# A nanobody against an Imm33-like domain

The surface that this nanobody covered on its target, an Imm33-like domain-containing protein, was a patch of β-strands bearing aromatic and aliphatic side chains, bordered by loops rich in charged residues. The structures and binding outcomes described here were all computed, and none was measured.

Target sequence: MNINEIQANICLKFGSDLCEIDPNGKIGIALASLNLSPIYGVRVKPENGTEGWYIWAGERSDEHDFFQPVHAAHIIDLLPEAAPYLALEPGYKFIIDRDGYEDVWRDEEGGVLSNNKDLN

Starting nanobody: QVQLQESGGGLVAAGGSLRLSCAASGNVSSIIAMGWYRQAPGKERELVASIFRAGRTNYADSVKGRFTISRDNAKNTVYLAMASLKPEDTAVYYCAAAPELRSYGFVLRESEYDYWGQGTQVTVSS

Co-folded model of the target and the binder:
């Protein structure tokens, strides 16, 4: 099953419209901690060349350089566990791990991720 | 905003059992984890057990095998089943809820719980 089919199935499972990312679009990812658990994702409204995703593992930080801009095409190699969720529409959040934990929900107030920096 | 109401505390003989309940109301869809803390007189408050919305649980070493945390998502209620109670389990038990996980893995720091109940007394007589 290719990643597009996997992403569509996740969207169907959690009641999301299918909002595919542009592989050349940017996402915010906390590169230093990707081997930690759990893995968190939040999608806000895409702006300024971003796809709206912020992804981290373990402890989140408000430091300016915590999230690094990465082209979305690289997620398959950097953090394959997160790739199935990347077509969830803005407003969605997830908590997953490598042992089968999966909690996916949408933000009733729209996908605002406070304290995050611009990825440009 | 989330409100938490504990119930089920009381006096019980050593070796006995109790079941605590914590009903959550308000903006409960934002709650990703709930837990039980306890504080005995003269001691610091300590984690007893926690449960994440999708089912992952954690226990303090002192209660493993005796206490069970569970969650009824339809009722927005978390339970603590306490068995083989000992006098050292005597404490005020607090329910707590965390709206988002941003750090600390599946074991949350006490400061990650934004909402707290008023507490329910558990007294285990020898």

Numbering runs sequentially along each chain and follows no antibody scheme. The target's strands presented Tyr40, Trp56, Ile95 and Trp105, while its loops supplied Pro38, Glu59, Arg60, Asp97 and Tyr101. The nanobody met them with its three binding loops, CDR1, CDR2 and CDR3. Each mutant was made from, and compared with, the best design up to that point, called the parent.

## CDR2 and its neighbours on the strands

The first mutant combined Ile32→Leu in CDR1, Arg56→Ala in CDR2 and Glu100→Asn in CDR3. Against the target, this form was predicted to perform far worse than the parent. Binder Ile32 had rested on target Ile95 and Trp105, binder Arg56 had paired with target Asp97 while lying against Tyr101, and binder Glu100 had paired with target Lys93. The mutant could not be placed reliably. Removing both salt bridges may have hurt, but the three effects could not be separated.

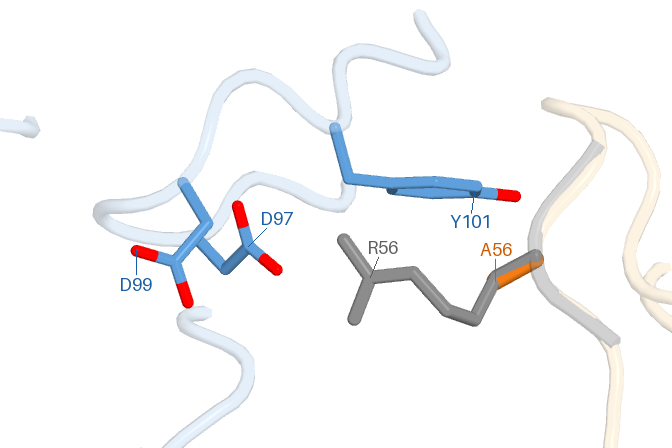
Arg56→Ala is laid onto the parent's pose near target Asp97 and Tyr101, with the old side chain gray, the new one orange and target residues blue. Only one of the repeated predictions is pictured each time, with dashes for its possible hydrogen bonds; the text goes by what most predictions agree on, which may be fewer bonds.

Owing to Phe52→His, Glu100→Ile and Phe106→Ile together, the modelled complex weakened sharply. In the parent, Phe52 of CDR2 and Phe106 of CDR3 both leaned on target Tyr101, with Phe106 also covering target Pro38 and Asp97. No dependable arrangement emerged for the mutant, perhaps because this aromatic cluster and the charge facing target Lys93 were disturbed at once.

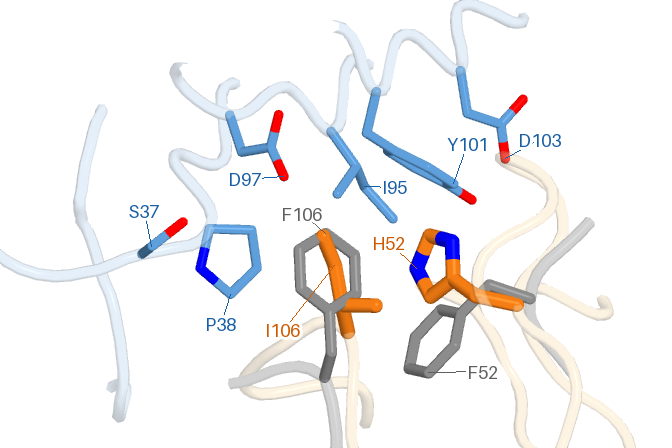
Phe106→Ile and Phe52→His are laid onto the parent's pose beside target Pro38, Asp97 and Tyr101.

When Phe52→Leu was assessed alone, the mutant was predicted to bind less strongly than the parent. Leucine still reached target Tyr101, and binder Glu100 even gained a salt bridge to target Arg60. The contacts therefore did not explain the loss, although a branched side chain may cover a tyrosine less well than a flat ring does.

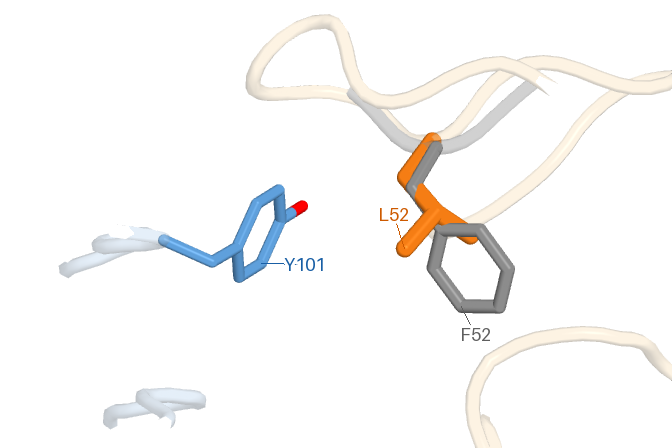
Phe52→Leu is shown beside target Tyr101.

The form carrying Phe52→Trp and, in CDR3, Ser103→Gly performed better against the target in the prediction and became the parent. The larger indole kept target Tyr101 and extended to Pro38 and Ile95. Glycine, like the serine before it, only grazed the target around Tyr40 and Gly58 to Arg60. Binder Glu100 and Phe106 also settled against target Lys93 and Ser37, respectively. Wider hydrophobic coverage was a plausible cause, though a more flexible CDR3 could also have contributed.

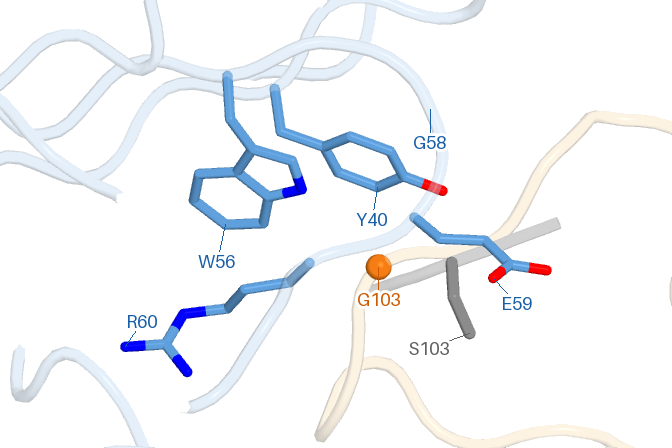
Ser103→Gly is shown near target Tyr40, Trp56, Gly58, Glu59 and Arg60.

## CDR3 and the surface around target Tyr40

With Tyr104→His in CDR3, the modelled complex strengthened, and the substitution was carried forward. The tyrosine had made a backbone hydrogen bond to target Tyr40. Histidine instead lay against target Leu36 and hydrogen-bonded to the backbone of Ser37, a role that seemed to suit a compact polar ring. The nanobody also shifted: its Glu100 exchanged target Lys93 for Arg60, and its Leu101 gained contact with target Tyr40 and a backbone hydrogen bond to Trp56. Some of the benefit may have come from this reseating.

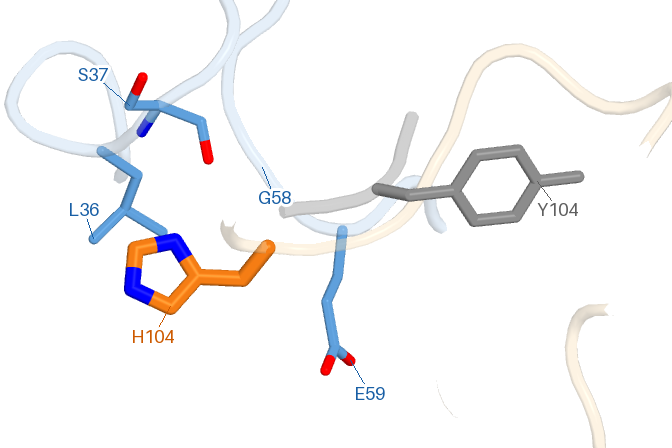
Tyr104→His is shown near target Leu36 and Ser37, with the old binder laid onto the new pose.

The mutant with Leu101→Met and Gly103→Trp was predicted to bind far less strongly than the parent. Binder Leu101 had sat in a largely hydrophobic pocket formed by target Tyr40, Trp56, Lys93, Ile95 and Trp105, while the backbone of binder Gly103 bonded to target Tyr40 and Gly58. In the rearranged complex, the new tryptophan lay against target Tyr40, Trp56 and Trp105, and the methionine moved out to target Lys117. The indole appeared to have displaced its neighbour from the pocket.

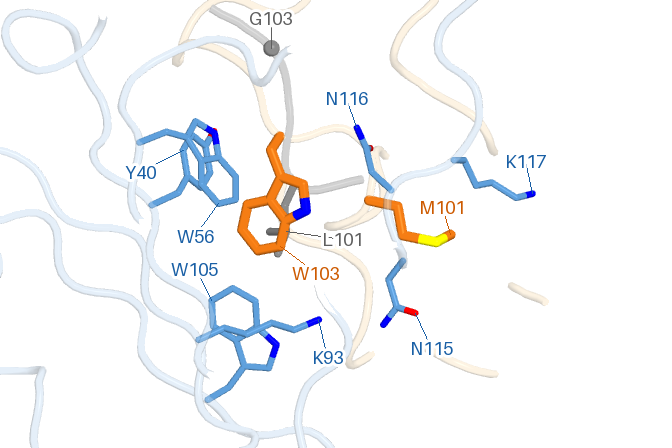
Gly103→Trp and Leu101→Met are shown with target Tyr40, Trp56, Trp105 and Lys117, the old binder laid onto the new pose.

Against the target, the form with Leu101→Met and His104→Arg was expected to perform on a par with the parent, which was kept. Here methionine retained the leucine's pocket contacts and also reached target Val42. Arginine gave up the hydrogen bond to target Ser37 but stayed on Leu36 and stretched to Gly58 and Glu59, apparently an even exchange.

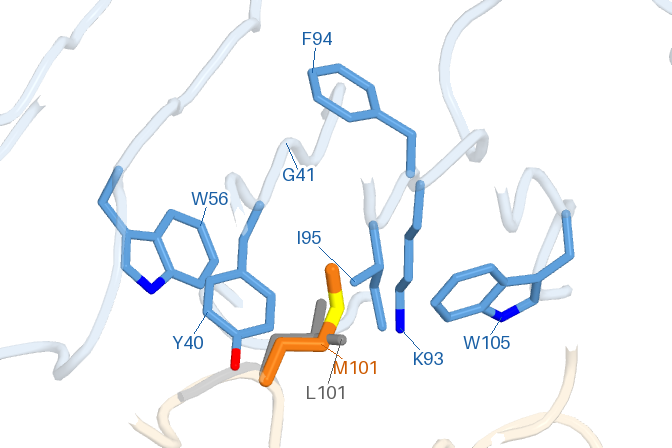
Leu101→Met is shown among target Tyr40, Trp56, Lys93, Ile95 and Trp105.

With Leu101→Met alone, the modelled complex held about as well as before, and the parent again stood. Methionine filled the same pocket and touched target Val42, while the backbone of binder Arg102 switched its hydrogen bond from target Tyr40 to Arg60. The pocket seemed to accept either side chain, which pointed to the tryptophan as the cause of the earlier large loss.

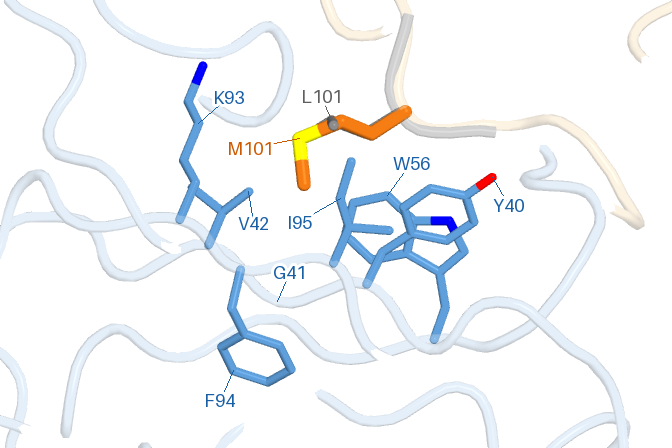
Leu101→Met is shown with target Tyr40, Val42, Trp56 and Ile95.

Assessed by itself, Gly103→Trp gave a mutant predicted to bind far less strongly than the parent. The glycine's backbone bonds to target Tyr40 and Gly58 gave way to one with Arg60, and the indole pressed against target Tyr40, Trp56 and Arg60. As the nanobody moved, its Leu101 lost target Tyr40 and its Trp52 lost target Pro38. In this version of the loop, the bulky ring apparently fitted only at its neighbours' expense.

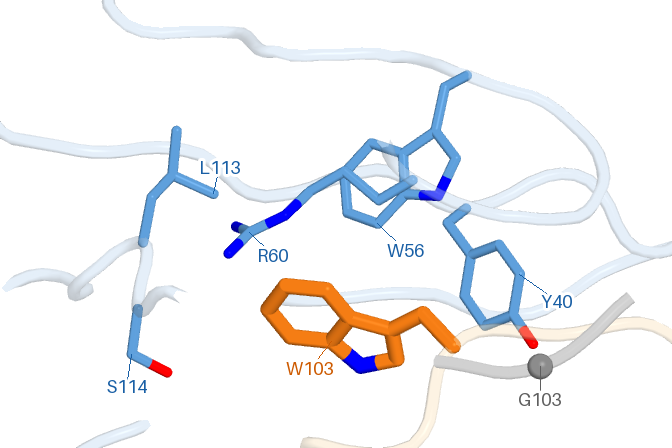
Gly103→Trp is shown near target Tyr40, Trp56 and Arg60, with the old binder laid onto the new pose.

The Arg109→Ser form, altered further along CDR3, performed worse than the parent in the prediction. Arginine had formed a salt bridge with target Glu59, whereas the short, neutral serine found no lasting partner. Binder Leu101 also lost its contact with target Tyr40 and its hydrogen bond to Trp56, suggesting that the peripheral charge pair helped to seat this parent's loop.

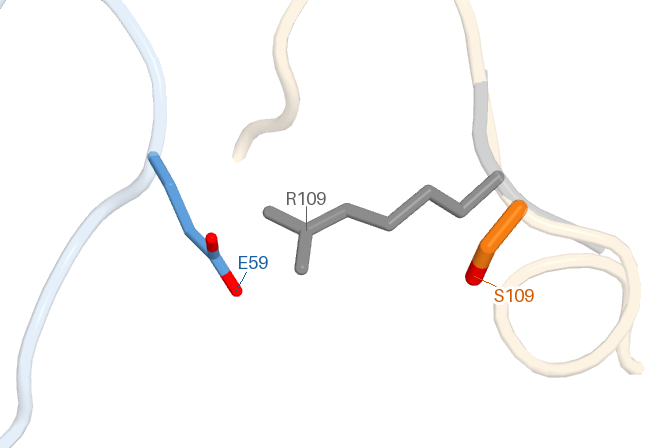
Arg109→Ser is shown opposite target Glu59.

## The patch around target Pro38, Ile95 and Tyr101

Owing to the combination of Ile32→Leu, Arg56→Ser and Leu101→Ile, the computed complex weakened greatly, and no trustworthy binding geometry was found. Serine could not replace the arginine's salt bridge to target Asp97, and the other substitutions moved the branch points of side chains that had both touched target Ile95 and Trp105. As in the first mutant, binder positions 32 and 56 changed together, so neither could be blamed individually.

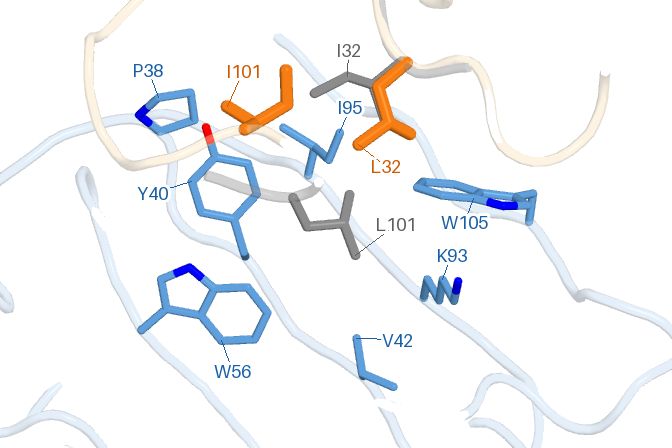
Leu101→Ile and Ile32→Leu are laid onto the parent's pose near target Tyr40, Trp56, Ile95 and Trp105.

For the mutant with Ser29→Val, Trp52→Asp and Ala54→Ser, predicted binding was far weaker than the parent's, and its placement was uncertain. Ser29 in CDR1 had only brushed target Trp105 and Asp107, while Ala54 in CDR2 had fitted against target Tyr101 and Asp103, with a backbone hydrogen bond to the tyrosine. Replacing binder Trp52 with a carboxylate beside hydrophobic and acidic target residues looked the likeliest problem, though it was never tested alone.

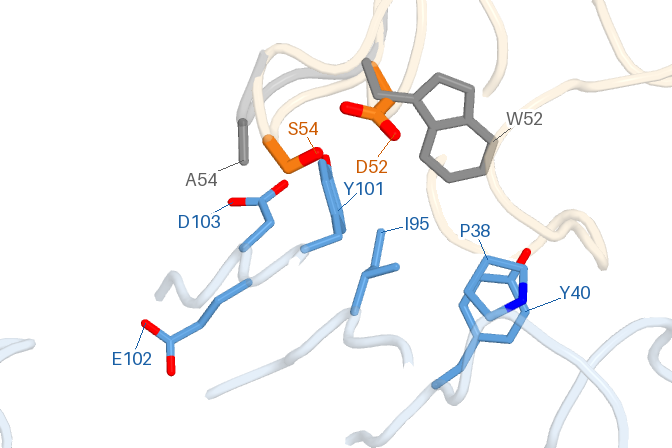
Ala54→Ser and Trp52→Asp are laid onto the parent's pose beside target Pro38, Ile95, Tyr101 and Asp103.

Against the target, the Phe106→Ile form was predicted to perform far worse than the parent. The phenyl ring had spanned target Pro38, Asp97 and Tyr101, but isoleucine met only Ser37. Binder Leu101 also lost target Ile95 and its hydrogen bond to Trp56. Aromatic faces sit well against proline and tyrosine rings, and hydrophobicity alone seemed insufficient here.

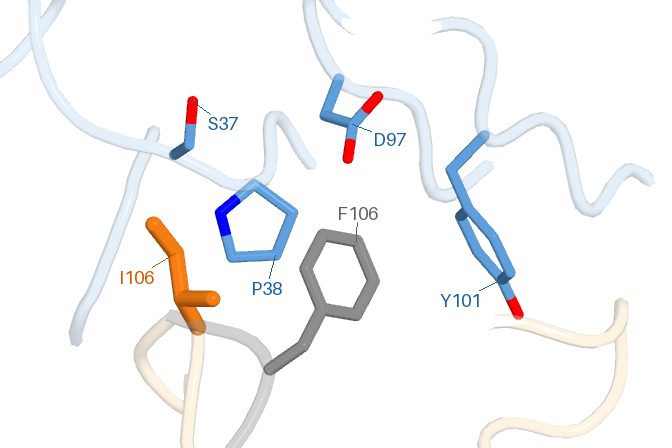
Phe106→Ile is shown with target Ser37, Pro38, Asp97 and Tyr101.

With Trp52→Phe, Arg102→Val and Phe106→Gly, the modelled complex weakened severely and had no reliable orientation. Binder Trp52 and Phe106 had both covered target Pro38 and Tyr101, and the backbone of binder Arg102 had bonded to target Tyr40. Given the isoleucine result, losing the ring at position 106 may have been enough, but the other substitutions could have added to the damage.

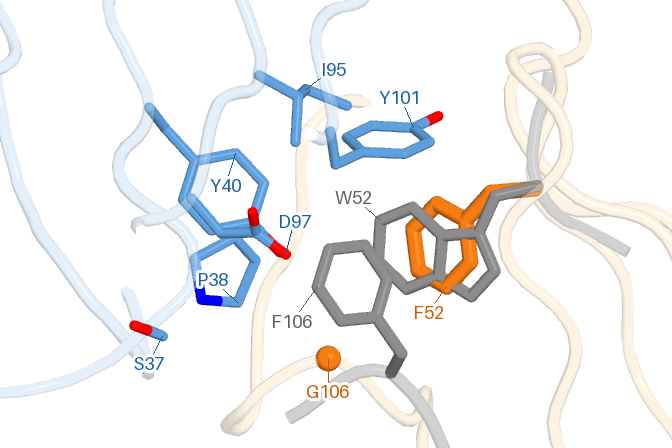
Phe106→Gly and Trp52→Phe are shown near target Pro38, Ile95, Asp97 and Tyr101.

## The CDR3 backbone and the charged rim

The mutant combining Pro99→Ala, Leu101→Met and Gly103→Trp, all in CDR3, was predicted to bind more strongly than the parent and replaced it. Methionine occupied the leucine's pocket, reached target Val42 and made backbone hydrogen bonds to target Trp56 and Arg60. Tryptophan kept the glycine's backbone bond to target Tyr40 and lay against Glu59. Binder Arg102 gained a salt bridge to target Asp62, although binder Glu100 and Arg109 lost theirs.

Neither proline nor alanine at position 99 made steady contact with the target, yet this was the only difference from the Leu101→Met, Gly103→Trp mutant that had fared so poorly. Removing proline's backbone constraint probably let the loop accommodate the indole outside the pocket.

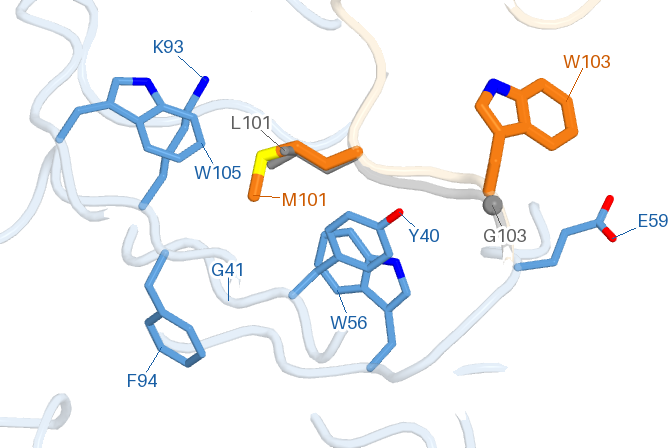
Leu101→Met and Gly103→Trp are shown with target Tyr40, Trp56, Glu59 and Trp105.

The form with Arg53→Asn in CDR2 and Gly105→Ala in CDR3 was computed to perform far worse than this parent and could not be positioned with confidence. Binder Arg53 had paired with target Asp103, lain against target Trp105 and made a backbone hydrogen bond to target Tyr101. Binder Gly105 had bonded, backbone to backbone, with target Ser37. Asparagine lacks arginine's reach and charge, and an added methyl group could crowd a close backbone approach, so either might have been responsible.

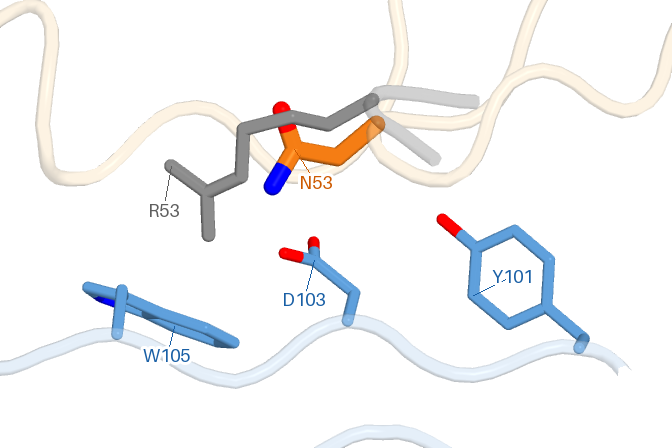
Arg53→Asn is laid onto the parent's pose beside target Tyr101, Asp103 and Trp105.

Owing to Arg102→Met, the modelled complex weakened greatly. This CDR3 arginine had lain along target Arg60 despite their like charges, sharing a backbone hydrogen bond with it and pairing with target Asp62. Methionine held no stable contact. The nanobody shifted, its Met101 lost the backbone bonds to target Trp56 and Arg60, and its Trp52 left target Pro38. The salt bridge apparently outweighed any repulsion and helped to anchor the loop.

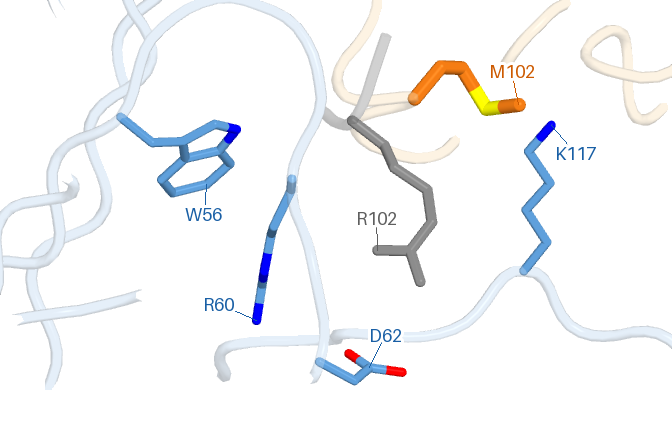
Arg102→Met is shown with target Trp56, Arg60, Asp62 and Lys117.

## The whole interface

The best design carried Phe52→Trp, Pro99→Ala, Leu101→Met, Ser103→Trp (by way of glycine) and Tyr104→His. It was predicted to bind far better than the starting nanobody, and its interface was modelled with confidence.

Final nanobody: QVQLQESGGGLVAAGGSLRLSCAASGNVSSIIAMGWYRQAPGKERELVASIWRAGRTNYADSVKGRFTISRDNAKNTVYLAMASLKPEDTAVYYCAAAAEMRWHGFVLRESEYDYWGQGTQVTVSS

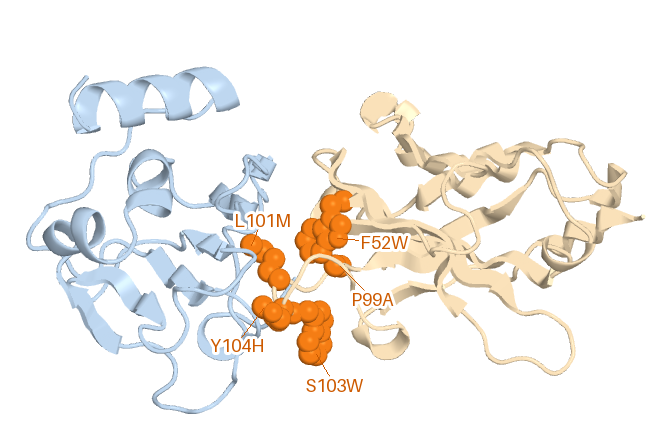
The final complex is shown with the target pale blue, the binder pale orange and the side chains that differ from the start as orange spheres.

The predictions favored a binder that covered target Pro38 and Tyr101 with aromatic rings, tryptophan at position 52 and phenylalanine at 106, and filled the pocket beside target Tyr40 and Trp56 with leucine or methionine at 101. At the rim they favored arginine at 102, facing target Asp62, and histidine at 104, where arginine did about as well alongside Met101. Binder Ile32, Ala54 and Gly105 were retained, as were Arg53 and Arg56 opposite the target's aspartates, although the evidence for these came only from combined substitutions.

The predictions disfavored leucine at 52, isoleucine at 106 and the removal of arginines engaged in salt bridges. They also disfavored tryptophan at 103 while Pro99 remained, and favored it only in the loop that carried Ala99 and Met101.